# Designing a minibinder against the TIR-like domain of ThsB

The binder covers a surface of loops and short helical stretches on the bacterial Thoeris protein ThsB, a TIR-like domain-containing protein. Aromatic and small nonpolar side chains lie there among charged groups and exposed backbone.

Target sequence: MTYRNGTYVAFNGMGTTNPTESDRKYYALLQKWGNEKSIDFKFNDSHKKTYSVYDTSSNETLKARLRERMRSSKNFLLVLSQNPQERGMLGWEIKEAVNTYKLPFIVCYTGPYERLNDPFAKKHFWTQALTECIATKELKAIHIPFKKSVIGDAISQFSIHKNNLNTPFHTYSASAYEVFEERDRKDIWSFLD

Starting binder, 63 residues: MLEVKLRRKSDGKVVVTLTKKGDRITIKKHNLDNLFEPDSTIYVEKGQPYYETLLKFLEKYDN

In silico complex, binder last:
Amino acid sequence: MTYRNGTYVAFNGMGTTNPTESDRKYYALLQKWGNEKSIDFKFNDSHKKTYSVYDTSSNETLKARLRERMRSSKNFLLVLSQNPQERGMLGWEIKEAVNTYKLPFIVCYTGPYERLNDPFAKKHFWTQALTECIATKELKAIHIPFKKSVIGDAISQFSIHKNNLNTPFHTYSASAYEVFEERDRKDIWSFLD
Amino acid sequence: MLEVKLRRKSDGKVVVTLTKKGDRITIKKHNLDNLFEPDSTIYVEKGQPYYETLLKFLEKYDN
Repeated sequence: MTYRNGTYVAFNGMGTTNPTESDRKYYALLQKWGNEKSIDFKFNDSHKKTYSVYDTSSNETLKARLRERMRSSKNFLLVLSQNPQERGMLGWEIKEAVNTYKLPFIVCYTGPYERLNDPFAKKHFWTQALTECIATKELKAIHIPFKKSVIGDAISQFSIHKNNLNTPFHTYSASAYEVFEERDRKDIWSFLD
Repeated sequence: MLEVKLRRKSDGKVVVTLTKKGDRITIKKHNLDNLFEPDSTIYVEKGQPYYETLLKFLEKYDN
């Protein structure tokens, strides 16, 4: 029996012609946070290979590797920028994760946003595949900003092993954000001390 | 914008928030059982079922 414990991470690109700079920043932050003992999650390797563009003549081999990683994943973290692009396999990854593997999604928005309380207001961030999965209501998702404490809670709380996301449009409460923001402020001050 | 908040009688906490912005009505269900359990949202566009009923309710009880 496959033990599903990882987080499948994917990026929609950062509005540049070279996706590696901006995606590397967010990927590096996620790796750093994943290595801290106060945040316990595992990345699946697929996002690093996504940037290393495979030969398109072997798409079925790539899909098999990505399916294997989805089978080991408990949830899907999708990192969106203001300037969405579906590069390489991203559209297929989203549809496969939603429709075949029924992974709960954590839709994470980069930019200056401190809170996410109205997912529809961020529709301009959505890729075509994400939009389709929302329209069919097959997507089960929470929408969050790219913030350390928020990502950490979402990754630990929302999984295929729990039944706590049942619509495309979940959000944290304002009261939850107050706690997350205090945790993140304390983390910054600890670093400066 | 029109807004109505439905409150739980036992403690006065908001359990549902209805809002209208333009032609979209938003129904947000607040999860009160655990601070970190998420809220959920349903969007009702003009022309969809129940839109006019919800609009009349919002117009009657808006603060």

The effect of each replacement on binding is assessed by computation, and the structures are likewise modelled rather than measured. Each candidate is compared with the baseline, the best design so far. Replacements are always in the binder.

## 1. K28A

Problem: What does K28A do in the binder's third strand?

Solution: Computed binding goes down sharply. K28 hydrogen-bonds to the backbone of target N117, and the alanine candidate cannot be placed reliably. Alanine has no side-chain donor, so an anchor is probably lost.

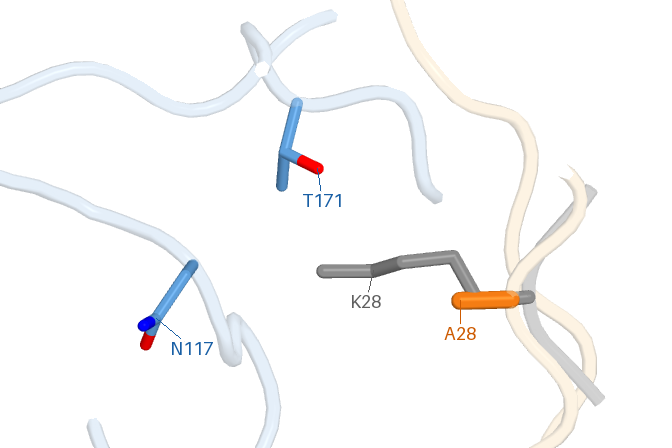
K28A near target N117 and T171, with the old side chain gray, the new one orange and target residues blue. Here and below, any dashes link polar atoms that lie close in one sampled model; the text goes by what most predictions agree on, which may be fewer bonds.

## 2. D39S

Problem: How does the loop replacement D39S fare?

Solution: It is predicted to be very harmful. The backbone of D39 hydrogen-bonds to target H170 and T171, while serine leaves the binding arrangement uncertain. Serine has the same backbone groups, so these contacts do not explain the loss.

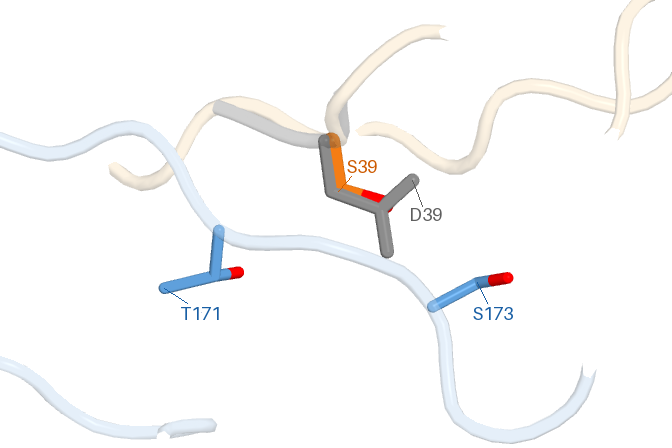
D39S beside target T171 and S173.

## 3. R24V, K28A and Y43F

Problem: What follows from combining R24V, K28A and Y43F in the third and fourth strands?

Solution: Predicted affinity decreases greatly, and no dependable complex emerges. In the baseline, R24 touches target F120 and K28 bonds to target N117. Binder Y43 lies against target F120 and F169 and hydrogen-bonds to D118 and the F120 backbone. K28A is already damaging alone, so the cost of the other two is unknown.

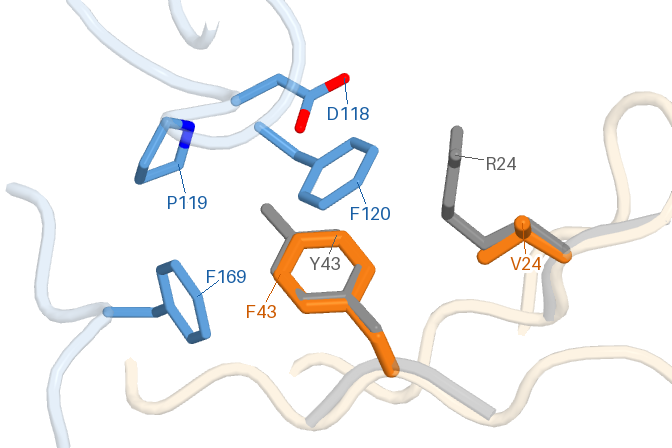
Y43F and R24V laid onto the baseline pose, with target D118, P119, F120 and F169.

## 4. D39H

Problem: What happens when D39H puts a ring in the loop?

Solution: Computed binding falls steeply. With no trustworthy placement, the backbone bonds to target H170 and T171 cannot be confirmed. Since serine fares similarly, aspartate may help shape the loop for those bonds.

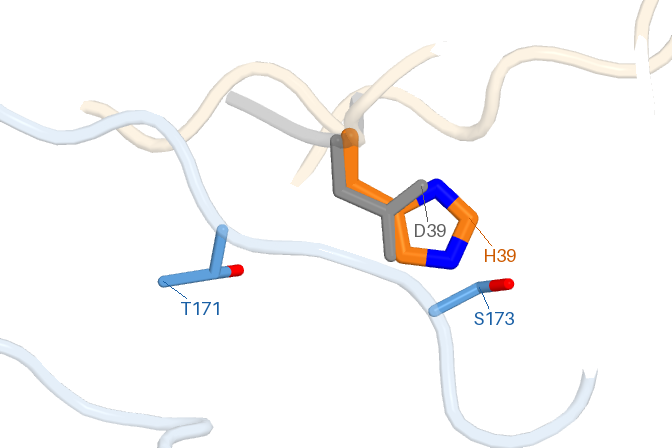
D39H with target T171 and S173.

## 5. L35F

Problem: How does L35F, a larger hydrophobic residue in the same loop, affect binding?

Solution: The prediction is strongly harmful. L35 rests against S175 and A176 on a target helix, whereas the candidate has no clear docking position. A rigid ring may fit this spot less well than leucine.

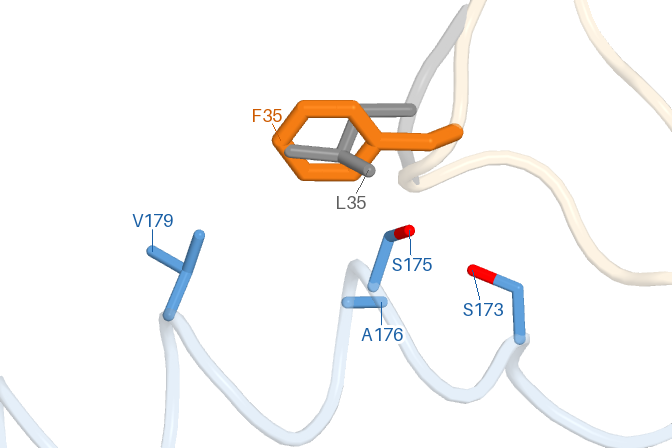
L35F near target S173, S175, A176 and V179.

## 6. F36N

Problem: What is the effect of the polar loop replacement F36N?

Solution: Predicted affinity decreases sharply. F36 nestles against target A176, V179 and F180, and its backbone bonds to target Q157. The candidate's placement is unreliable, plausibly because a small amide covers this nonpolar patch poorly.

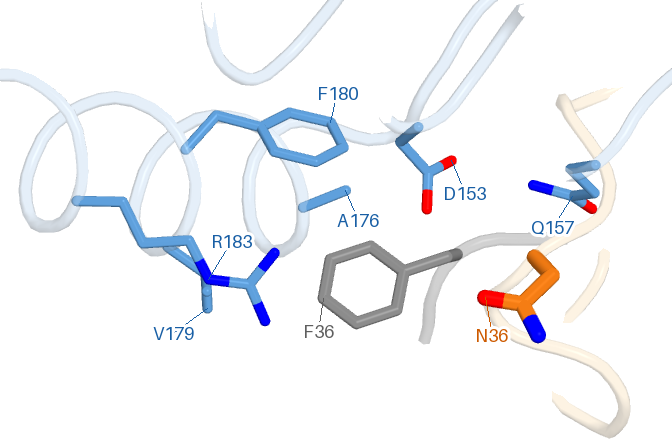
F36N laid onto the baseline pose, with target Q157, A176, V179 and F180.

## 7. F36Y

Problem: What about F36Y, which keeps the ring and adds a hydroxyl?

Solution: Computed binding goes far down. The ring's contacts with target A176, V179 and F180 give way to an uncertain arrangement. The hydroxyl may crowd the patch or be buried without a partner.

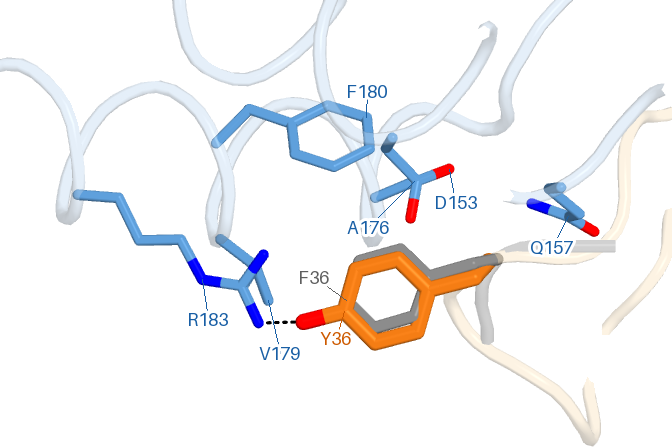
F36Y among target Q157, A176, V179 and F180.

## 8. F36M

Problem: How does the flexible, nonpolar side chain of F36M compare?

Solution: It is predicted to be harmful, though less so than asparagine or tyrosine. This complex is also uncertain, but the ordering suggests that target A176, V179 and F180 prefer a nonpolar partner, with phenylalanine fitting best.

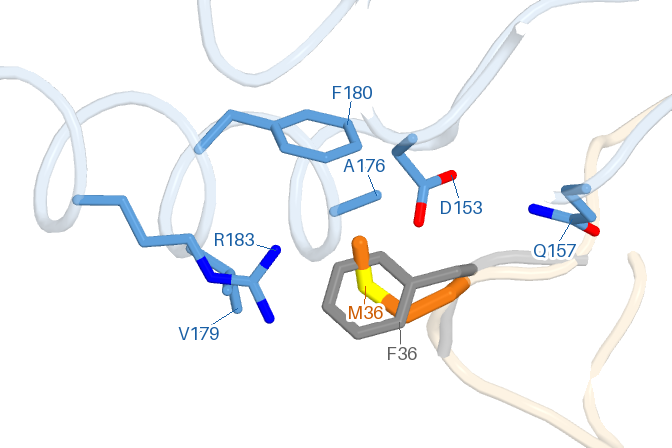
F36M among target Q157, A176, V179 and F180.

## 9. L35Y

Problem: Which way does L35Y move binding?

Solution: Predicted affinity decreases by a wide margin. Leucine's fit against target S175 and A176 has no reliable counterpart in this candidate. Both aromatic replacements fare badly, which points to size or shape as the likely limit.

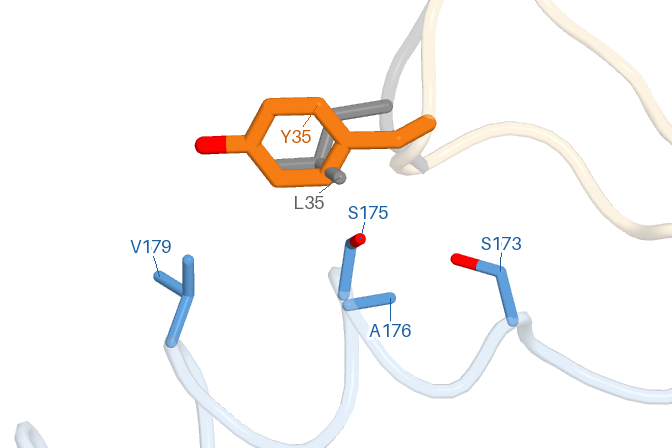
L35Y beside target S173, S175, A176 and V179.

## 10. K28R

Problem: What comes of K28R, which exchanges one positive side chain for another?

Solution: Computed binding goes up. R28 keeps the hydrogen bond to the backbone of target N117 and adds bonds to target T171 and the Y172 backbone. Arginine's broad guanidinium group probably bridges acceptors that lysine cannot reach together. K28R joins the baseline.

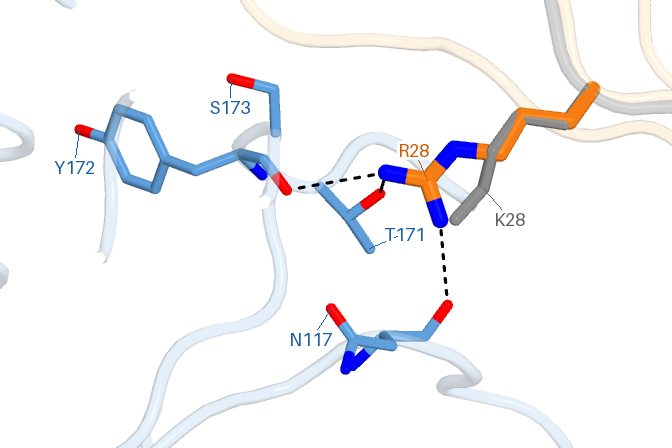
K28R with target N117, T171, Y172 and S173.

## 11. L35P, F36G and E37L

Problem: How does the loop respond to L35P, F36G and E37L together?

Solution: The combination is predicted to be very harmful, and its binding geometry is unresolved. It removes the two side chains lying along the target helix from S175 to F180, plus E37, which only grazes target Q157. Proline and glycine may also reshape the loop, but no single replacement can be blamed.

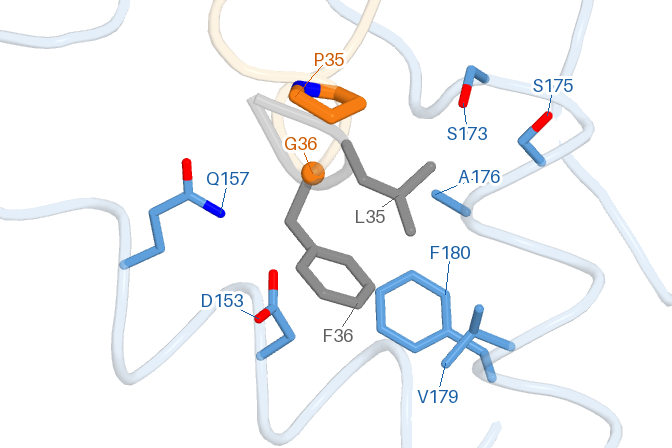
F36G and L35P laid onto the baseline pose, with target S175, A176, V179 and F180.

## 12. N34H

Problem: What does the loop replacement N34H do?

Solution: It is predicted to be harmless, leaving computed binding about level. Neither residue holds a lasting contact with the target. Binder F36 gains a contact with target R183 without evident benefit, and the baseline keeps N34.

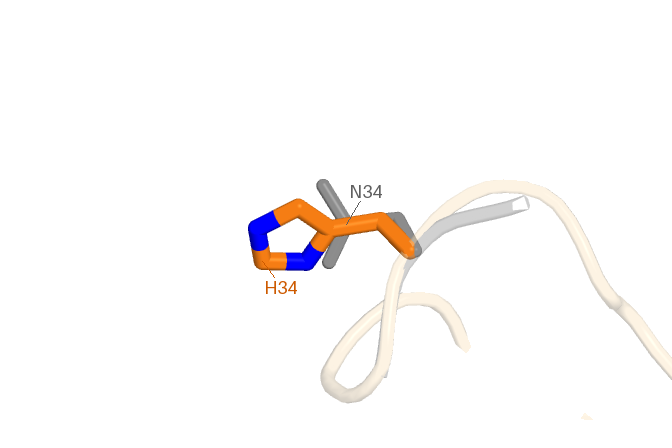
N34H, with no target residue close enough to draw.

## 13. K20Q, R24Y and L32A

Problem: What results from K20Q in the second strand, R24Y in the third and L32A in a loop?

Solution: Predicted affinity increases, and all three are carried forward. Y24 preserves arginine's contact with target F120 and adds a hydrogen bond to target D118, a pairing suited to a ring bearing a hydroxyl. Binder K21 also gains a salt bridge to D118, and binder E45 now meets F120. Positions 20 and 32 make no persistent target contact before or after. R24Y is a plausible contributor, but no candidate isolates it.

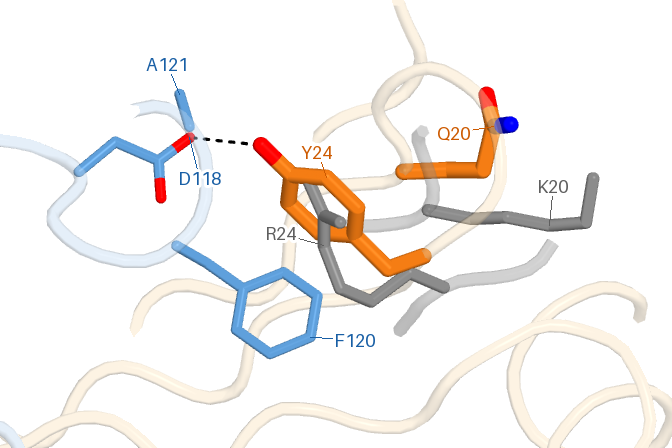
R24Y and K20Q, with target D118, F120 and A121.

## 14. T26S

Problem: What happens when T26S removes a methyl group from the third strand?

Solution: The replacement is predicted to be helpful and enters the baseline. Neither threonine nor serine engages the target steadily, although binder E45 gains a salt bridge to target K123. The effect may be indirect, since local contacts do not explain it.

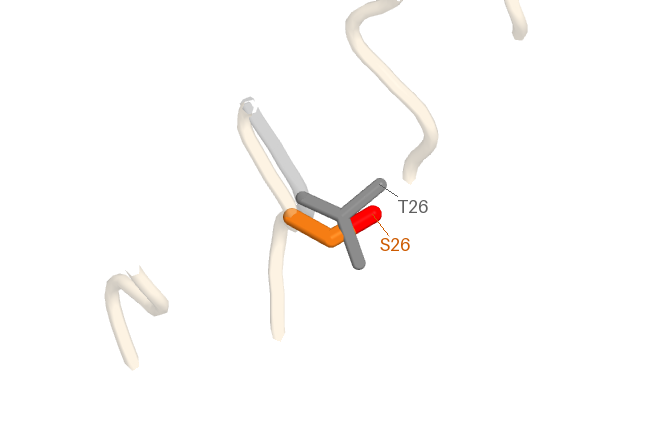
T26S, with no target residue near enough to show.

## 15. E37Q, D39L and Y43M

Problem: How do E37Q and D39L in the loop fare alongside Y43M in the fourth strand?

Solution: Computed binding drops heavily, with no credible placement. E37 only brushes target Q157, but D39 makes backbone bonds to target H170 and T171, and Y43 engages target D118, F120 and F169. Changing either of these last two could matter, and their effects cannot be separated.

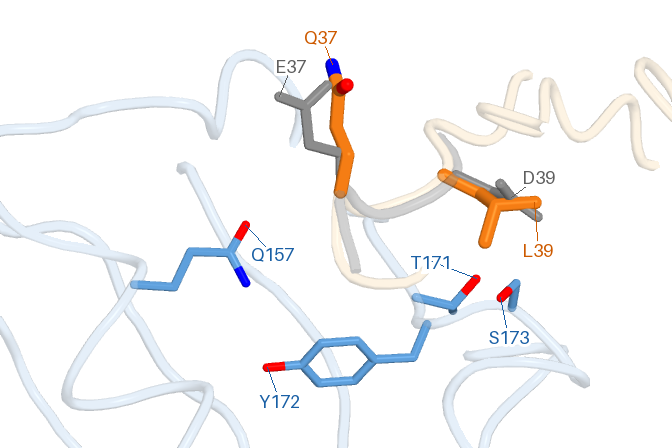
D39L and E37Q near target Q157, T171, Y172 and S173.

## 16. R28N, P38W and Y43M

Problem: What is the joint effect of R28N, P38W and Y43M?

Solution: A large decrease in predicted affinity follows, and the complex is poorly defined. Asparagine is probably too short for R28's hydrogen bonds, and methionine lacks Y43's ring and hydroxyl. In the binder loop, P38 fits against target I142, F158 and H170, where tryptophan may be too bulky. Each explanation remains tentative in combination.

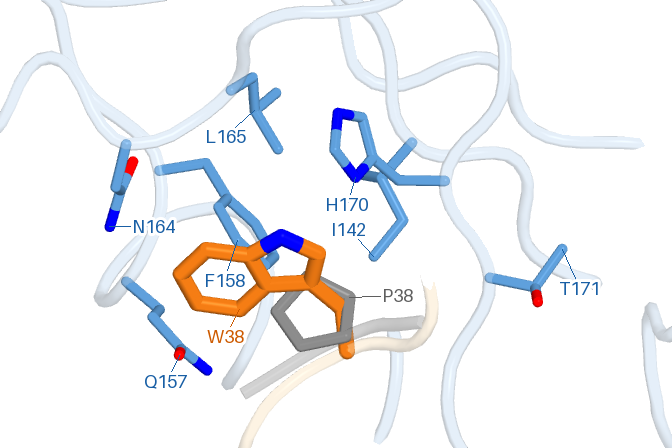
P38W with target I142, F158 and H170.

## 17. Y43K

Problem: What does Y43K do by bringing a positive charge to the fourth strand?

Solution: It is predicted to be highly harmful. Tyrosine bonds to target D118 and leans on target F120 and F169. Lysine could in principle pair with D118, yet no convincing arrangement appears, suggesting that charge cannot substitute for the ring and hydroxyl.

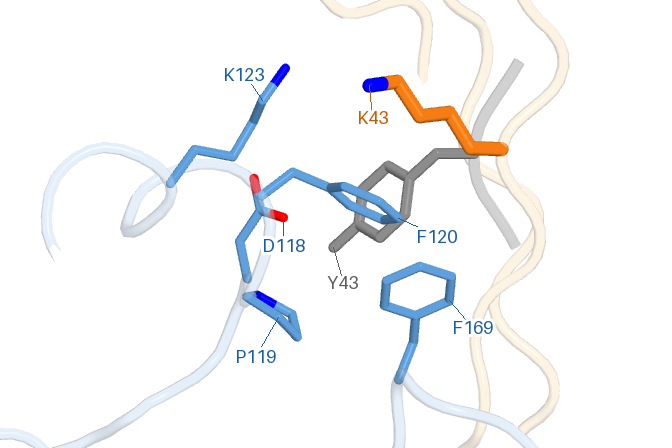
Y43K near target D118, F120, K123 and F169.

## 18. Y43L

Problem: How does the hydrophobic replacement Y43L fare?

Solution: Computed binding goes down sharply. Leucine still touches target F120 and F169 but loses the hydrogen bond to D118. Binder E45 also loses its contact with F120 and its salt bridge to target K123. Nonpolar contact alone appears insufficient here.

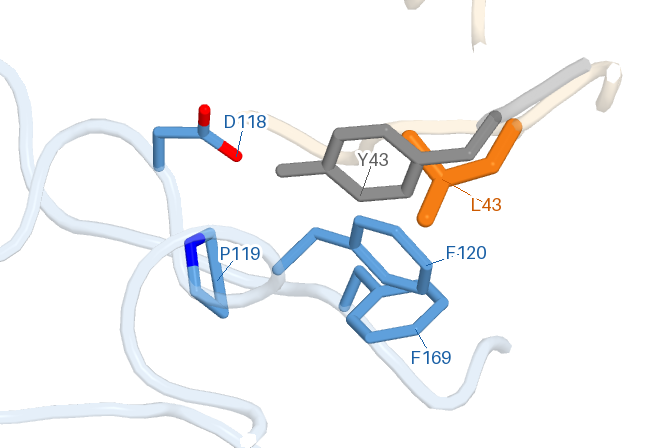
Y43L beside target D118, P119, F120 and F169.

## The resulting design

The best design is candidate 14, which carries K20Q, R24Y, T26S, K28R and L32A. Its predicted binding is far better than that of the start, and its interface is modelled with confidence.

Final sequence: MLEVKLRRKSDGKVVVTLTQKGDYISIRKHNADNLFEPDSTIYVEKGQPYYETLLKFLEKYDN

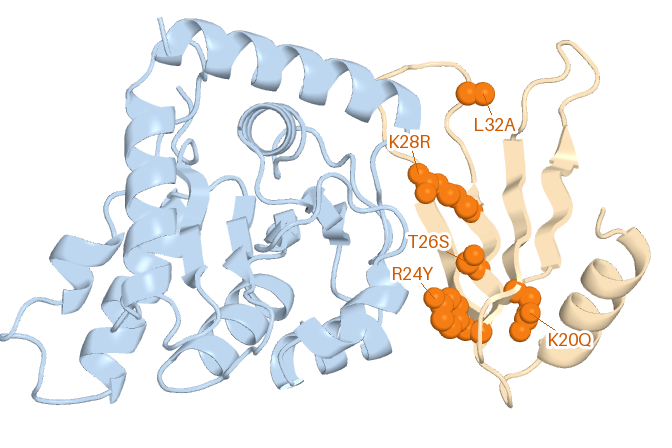
The whole final complex, with the target pale blue, the binder pale orange and side chains that differ from the start as orange spheres.

## What this target wants

Along the binder's strands, the predictions favor side chains that engage several partners. Arginine at 28 links target N117, T171 and Y172, and tyrosine at 43 combines a bond to target D118 with aromatic contact at F120 and F169. Tyrosine at 24, supported only as part of a combination, joins the same patch, while binder E45 pairs with target K123. Serine is favored over threonine at 26, perhaps indirectly.

In the binder's loop, the predictions favor leucine at 35 and phenylalanine at 36 against the target helix. The best design also retains compact P38 beside target I142, F158 and H170. The backbones of binder D39 and T41 bond to the target stretch from F169 to T171, with aspartate preferred at 39.

The predictions argue against aromatic residues at 35, polar or flexible substitutes at 36, alanine at 28, serine or histidine at 39, and lysine or leucine at 43.